The binder covered a surface of helices, strands and loops on a guanylate cyclase domain-containing protein from Actinomadura, where hydrophobic side chains lay among charged ones.

Target sequence: MMEADPTAEMSPSRRARRAVNVHPPDPVAMQREFGPSMHTTLLAVDIGSFGRLDRDDLAQLHVRRHMYQLLVESFEMTRLPWLDCHREDRGDGALIIAPPEVPATDFLDPLAHHLTAVLRRYNRLASDAARLRLRLAVHFGLVHRDAHGVAGRSLVHLFRLLEAPAFKRAFAGTGAELGLVVSDQLYQQACASGGLVDPAAYRSVRVNAKETKARAWSWFGH

The starting design was an 83-residue minibinder that could not be placed on the target with confidence.

Starting sequence: MKRSREEIEEEIRELIEERSGLIVVTVKFKKSWFSNSYYVLAIDKNGRQYEIQVEESGKLMQASDPDKNSIEVAEIMQEVLTR

The two are predicted to dock like this:
């Protein structure tokens, strides 16, 4: 058996050597060391023109605070479990990873409409420097947790959607409060499921995915 | 040290009330696939609300607007959770 114990009582040098030894891959041990992985809905949000020159530090803090308030309100209106999501602040935006038991399509409609509505209400009284326009990317895919946070190719794709030049140009050319971009896989799933997503409200957009261009779908809320 | 969830919740409540003077309305443990966390809702003497969420690792997930109280609550939670 062993030792057990980690035993600590084990000598320091033996523990140190064990720490550096390379072991054969063991799926259970890898899962424990790197945390759980799962397929779920991934959301990334960005504040449009966050670093504009007429927005000083206090204005940036103000728009960040209101972004979170409006995200929370829209999740509540949609009955989505904000507190159960994994959330990472990214300065000018956020990464939100949903619990896997929440269907991915619930994060499209009516969430996009609720978020648009709360953004429009906020902006009606906001000064120009405090005006909020958000870009939101939604993707369904596999993610992993490690000691530094969350990782995976699905997150790379999520941010490629969010930062896609074609999407950003289209968003900049509108007066929309919200620009939404959805991965093709999730969009097709939502349309096939017979849910509340209206395909006529979406337009295709091309997004670079590594060495190729992938289709995605955009929606703009006014 | 094998503190129970209830012991951690009670320590968080006690230290926040003792050090900040806030009234703690709730302390909740939240289980997640990626990490477990604790959520606090507290109020001050004027009825202003403070919501803070910190992972068991000490990573801040959410805090009310930065002021003395929200910073102090987050620091207390981080202190309890990381020892």
């Amino acid at each position: 058996m062993m030792e057990a114990d980690p035993t600590a009582e084990m000598s320091p040098s033996r523990r140190a050597r064990r720490a550096v030894n390379v072991h054969p891959p063991d799926p259970v041990a890898m899962q424990r060391e790197f945390g759980p992985s799962m397929h779920t809905t991934l959301l990334a949000v960005d504040i449009g023109s966050f670093g504009r020159l007429d927005r000083d530090d206090l204005a940036q803090l103000h728009v960040r605070r209101h972004m979170y308030q409006l995200l929370v309100e829209s999740f509540e209106m949609t009955r989505l479990p904000w507190l159960d999501c994994h959330r990472e602040d990214r300065g000018d935006g956020a990464l939100i990873i949903a619990p896997p038991e929440v269907p991915a399509t619930d994060f499209l409609d009516p969430l996009a409409h609720h978020l648009t509505a709360v953004l429009r209400r906020y902006n009606r009284l906001a000064s120009d420097a405090a005006r909020l326009r958000l870009r939101l990317a939604v993707h369904f895919g596999l993610v992993h947790r490690d000691a530094h946070g969350v990782a995976g190719r699905s997150l790379v794709h999520l941010f490629r959607l969010l930062e896609a030049p074609a999407f950003k140009r289209a968003f900049a050319g509108t007066g929309a409060e919200l620009g939404l971009v959805v991965s093709d896989q999730l969009y097709q799933q939502a349309c096939a499921s017979g849910g509340l997503v209206d395909p006529a409200a979406y337009r295709s957009v091309r997004v670079n995915a590594k060495e190729t261009k992938a289709r995605a779908w955009s929606w703009f809320g006014h | 040290m094998k503190r129970s969830r209830e012991e951690i919740e009670e320590e968080i409540r006690e230290l926040i009330e003792e050090r900040s003077g806030l009234i703690v309305v709730t302390v909740k443990f939240k289980k997640s696939w990626f990490s477990n966390s604790y959520y606090v809702l507290a109020i001050d003497k004027n009825g202003r609300q403070y919501e803070i969420q910190v992972e068991e690792s000490g990573k801040l997930m959410q805090a009310s607007d930065p002021d003395k109280n929200s910073i102090e609550v987050a620091e207390i939670m981080q202190e309890v959770l990381t020892r």

All structures and changes in binding were predicted by computation, and none was confirmed by measurement. Each mutant was made from the running best and compared with it.

The first mutant, with the loop mutation A63P, was predicted to be a stronger hit than the starting design. The binder now had a defined pose, with P63 resting against target Y68 and D89. Proline restricts the backbone and offers a ring to aromatic neighbors, so it may have both steadied the loop and suited the tyrosine. A63P was carried forward.

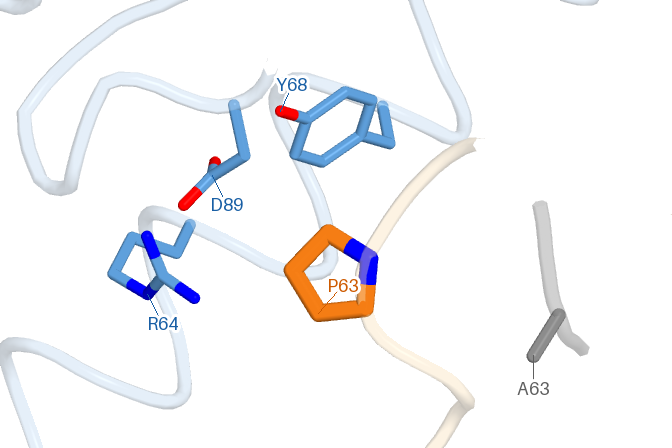
A63P near target R64, Y68 and D89, with the old side chain gray, the new one orange and target residues blue. Each close-up shows one of several predicted models, with close polar atoms joined by dashes; some don't hold up in repeat predictions, and the text doesn't count them.

Following Q53T in strand 3 and P63K in the loop, the target was expected to be bound far worse than by the running best. Binder Q53 had hydrogen-bonded to target R87 and the backbone of L83, and P63 had met Y68 and D89; the mutant had no reliable pose. Threonine may have been too short, or lysine too flexible, but their effects could not be separated. Neither was kept.

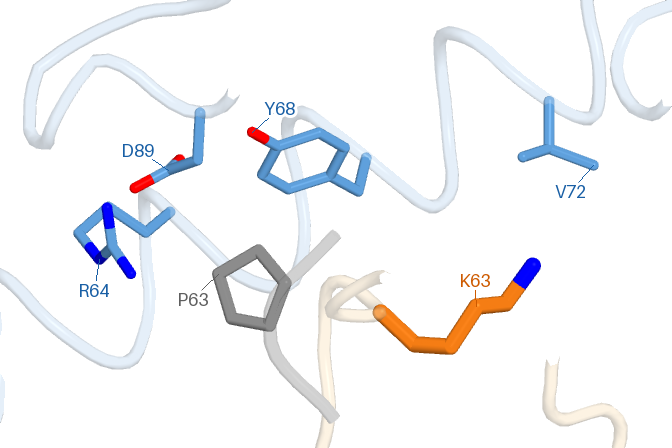
P63K laid onto the earlier pose, near target R64, Y68, V72 and D89.

When the loop mutation E56D was introduced, the prediction was looser binding. Neither acid made steady contact with the target, but the pose shifted. Binder F34 lost its packing with target V143, as did Q62 with target Y68, while binder M61 traded packing on target R87 for a backbone hydrogen bond. The shorter side chain apparently acted indirectly, and E56 stayed.

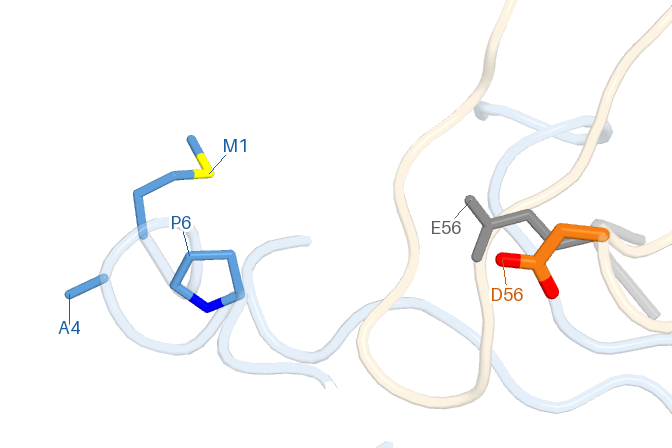
E56D with target M1, A4 and P6.

The computed outcome of the loop mutation W33I was a large loss of binding. The tryptophan had lain against target S37 and M38, and with isoleucine no convincing pose remained. A small, branched side chain probably could not replace the broad indole ring, so W33 was retained.

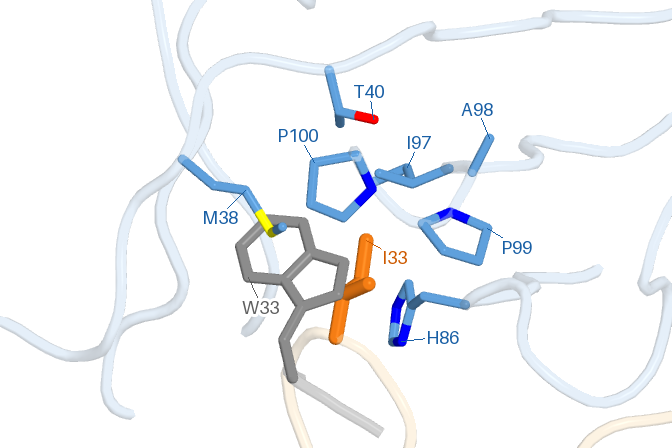
W33I with target residues including M38, H86 and I97.

Computationally, the binder carrying Y39I in strand 2 bound unfavorably compared with the running best. Tyrosine had packed against target L83, which isoleucine only grazed. The pose shifted, separating binder F34 from target I97 and V143, and binder Q62 from target Y68. The reach of Y39 seemed to help seat the binder, and it was left in place.

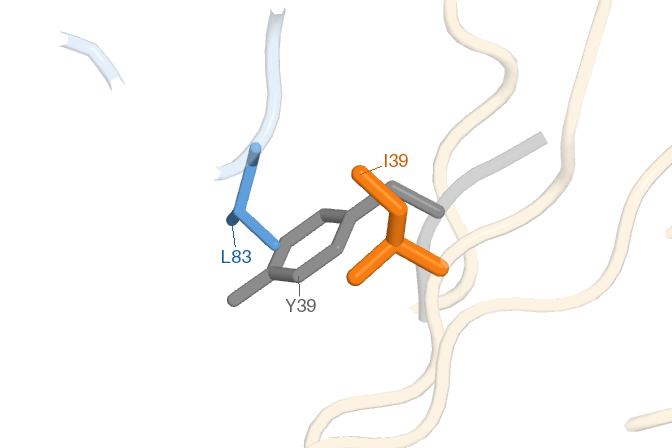
Y39I beside target L83.

Introducing the loop mutation K59R increased the binder's predicted affinity. Lysine had scarcely reached target E88, whereas arginine, in a shifted pose, hydrogen-bonded to the backbone of target R87. Its longer side chain ends in several hydrogen-bond donors, which plausibly suited this accessible stretch of strand. This mutant became the running best.

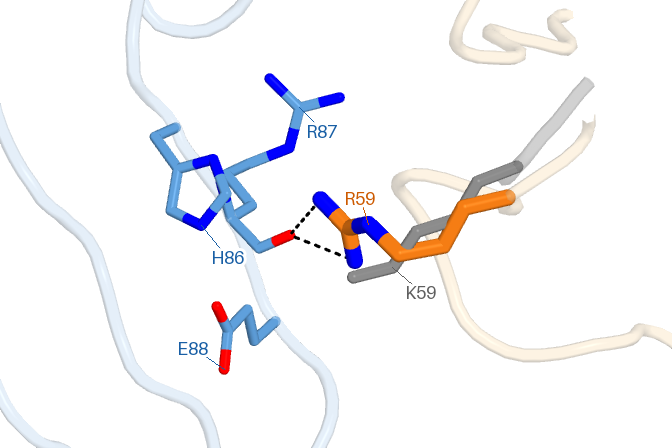
K59R beside target H86, R87 and E88.

The mutant with S35D and Y39T in strand 2 and Q53S and E55R in strand 3 was predicted to be a far weaker hit. Binder S35 and E55 had only brushed target R145 and H86, respectively, but Y39 and Q53 had both packed against target L83, and Q53 had supplied its hydrogen bonds. No dependable pose survived. Shortening these last two side chains was a plausible cause, though no mutation could be singled out, and all were discarded.

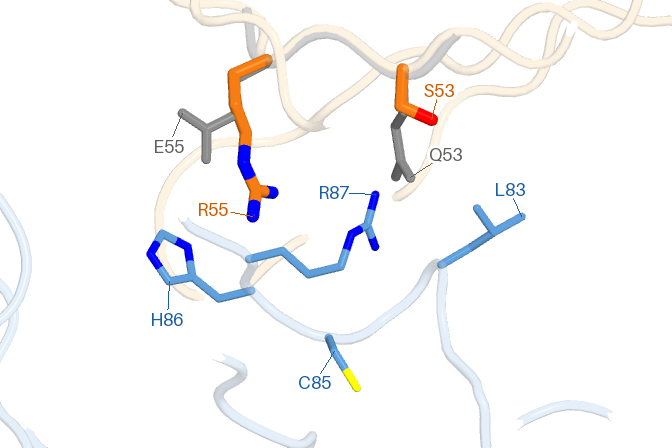
E55R and Q53S laid onto the earlier pose, near target L83, C85, H86 and R87.

Following the loop mutation Q62E, the target was expected to be bound better than by the running best. Glutamine at this stage had no lasting contact. With a shift in pose, glutamate packed against target Y68 and formed a salt bridge with R87, although binder F34 lost touch with target V143. Since the two side chains are similar in size, the new charge was the likely benefit. Q62E was kept.

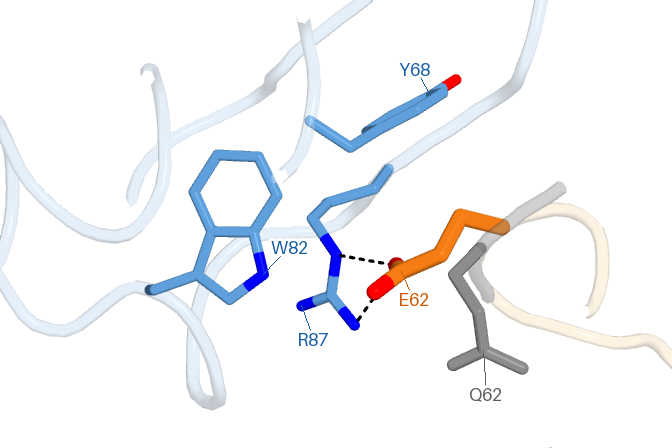
Q62E with target Y68, W82 and R87, the old binder laid onto the new pose.

When Y39M in strand 2 was introduced with the loop mutations K2W, F34L and E56Y, the prediction was much looser binding. Binder K2 and E56 had lacked steady partners, but F34 had nestled among target M38, H86, I97 and V150, and Y39 had covered L83. The mutant could not be placed reliably. Removing those aromatic rings may have mattered most, but the combination left this open. None was adopted.

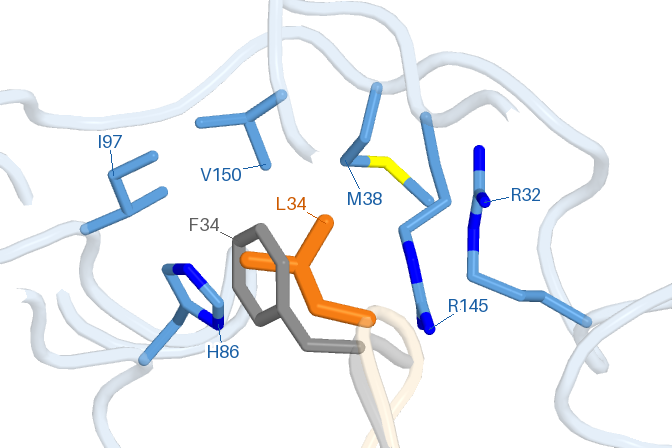
F34L with target residues including M38, H86, I97 and V150.

The computed outcome of K30Y, K31E and S32N in strand 1, together with P66F in a loop, was a gain in binding. Y30 packed against target L83 and D84, giving up lysine's salt bridge to D84, and F66 reached target L61 where proline had made no steady contact. E31 lost lysine's salt bridge to target E33 and its packing on target F34, while position 32 went from grazing target F34 to grazing D84, C85 and H86. In the shifted pose, binder W33 also let go of target F34, G35 and H144. New aromatic packing may have outweighed these losses, but credit could not be assigned. All four mutations were carried forward.

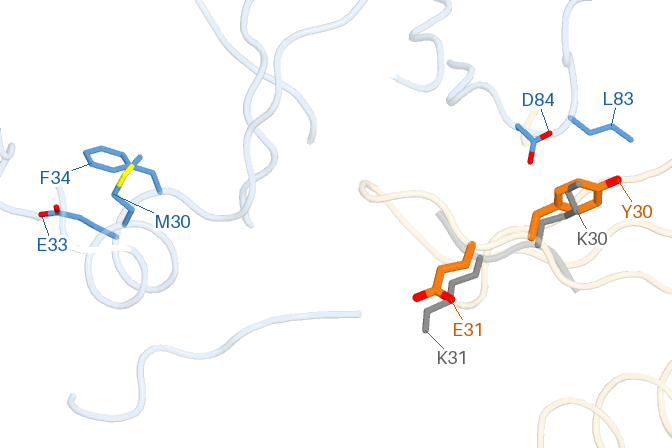
K30Y and K31E with target M30, E33, F34, L83 and D84.

Computationally, the binder carrying E55R alone, in strand 3, bound very unfavorably compared with the running best. Glutamate had hardly touched target H86, whereas arginine hydrogen-bonded to the backbone of R87. As the pose shifted, binder N32 and W33 gained hydrogen bonds to target D84 and R145, but R59 lost its bond to R87, and P63 left target R64 and Y68. The new arginine may have competed with R59 for the same backbone. E55 was retained.

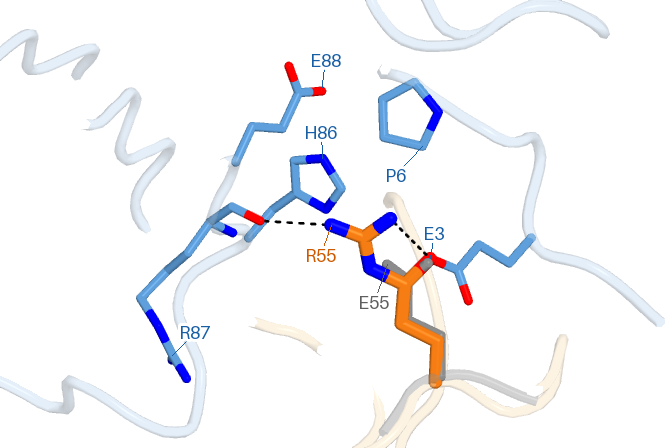
E55R with target residues including H86, R87 and E88.

Introducing the loop mutation M61N sharply decreased predicted affinity. The pose shifted, yet both side chains packed against target R87, so the contacts did not explain the loss. Methionine may have made a better partner for the hydrocarbon stem of arginine than a short, polar amide. M61 stayed.

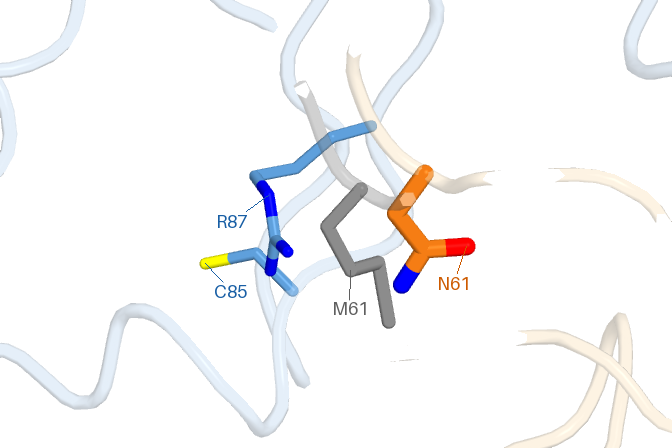
M61N beside target C85 and R87.

The binder with the loop mutation F34S was predicted to be a far weaker hit than the running best. Phenylalanine had packed among target H86, I97, V143, R145 and V150. In a different pose, serine touched and hydrogen-bonded to H86 and kept the backbone bond to R145, but the other packing was gone. A hydrogen bond apparently could not make up for vacating a largely hydrophobic pocket, and the mutation was dropped.

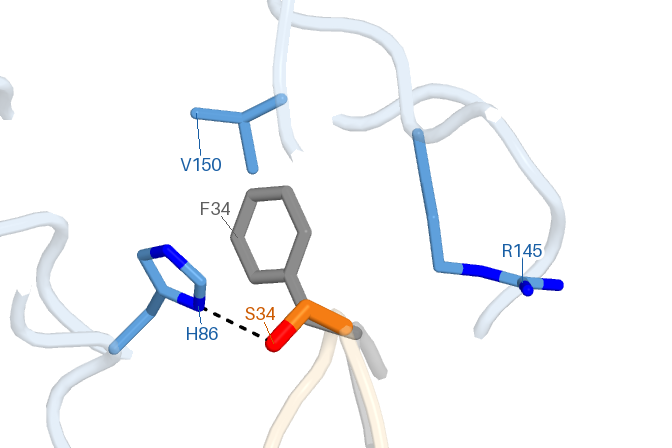
F34S with target H86, R145 and V150, the old binder laid onto the new pose.

Following Y30H in strand 1, the target was expected to be bound worse than by the running best. Histidine still lay against target L83, but replaced tyrosine's packing on D84 with a hydrogen bond. This suggested that the larger ring's coverage was worth more than the polar contact. Y30 remained.

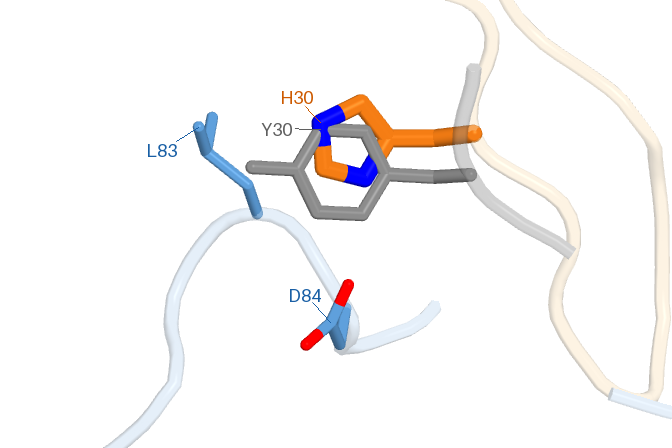
Y30H beside target L83 and D84.

When E10K in helix 1 and R48E in strand 3 were introduced, the prediction was tighter binding. Neither position made steady contact with the target before or after. Elsewhere, binder W33 gained a backbone hydrogen bond to target R145, and target R64 gained a salt bridge from D65 and packing from F66. Binder F34 and P63 stopped packing against target R145 and R64, respectively. The charge reversals presumably acted indirectly, by a route the contacts did not reveal. Both were kept.

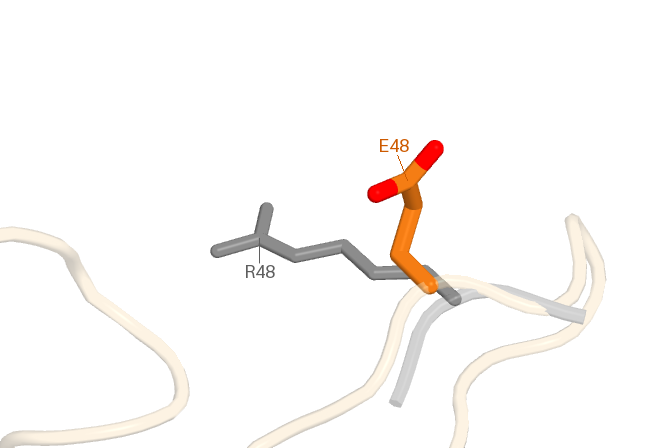
R48E, with no target residue close enough to be drawn.

This mutant was the best design overall, combining E10K, K30Y, K31E, S32N, R48E, K59R, Q62E, A63P and P66F. It had a confidently modelled interface and was predicted to bind far better than the start.

Final sequence: MKRSREEIEKEIRELIEERSGLIVVTVKFYENWFSNSYYVLAIDKNGEQYEIQVEESGRLMEPSDFDKNSIEVAEIMQEVLTR

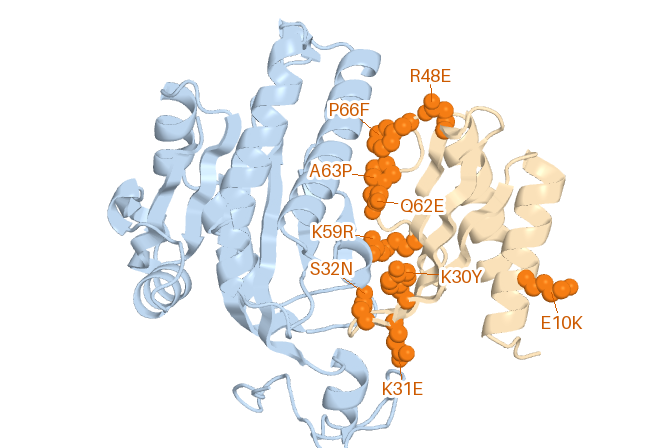
The final complex, with the target pale blue, the binder pale orange and side chains that differ from the start as orange spheres.

The predictions favored a binder that met this target with aromatic rings: W33 over target P36, S37, M38, H144 and R145; F34 in the pocket of target M38, H86, I97, V143 and V150; and Y30 and Y39 against target L83. Around target R87, they favored long side chains, with Q53 and R59 supplying hydrogen bonds, M61 packing and acidic E62 pairing with the charge. Along the target helix, they favored proline at binder position 63 against Y68, supported in the final design by binder F66 across target L61, R64, R65 and Y68, and by acidic D65 opposite R64. They disfavored smaller replacements for the rings at binder positions 30, 33, 34 and 39, as well as asparagine at 61, aspartate at 56 and arginine at 55, even when the mutant gained a hydrogen bond.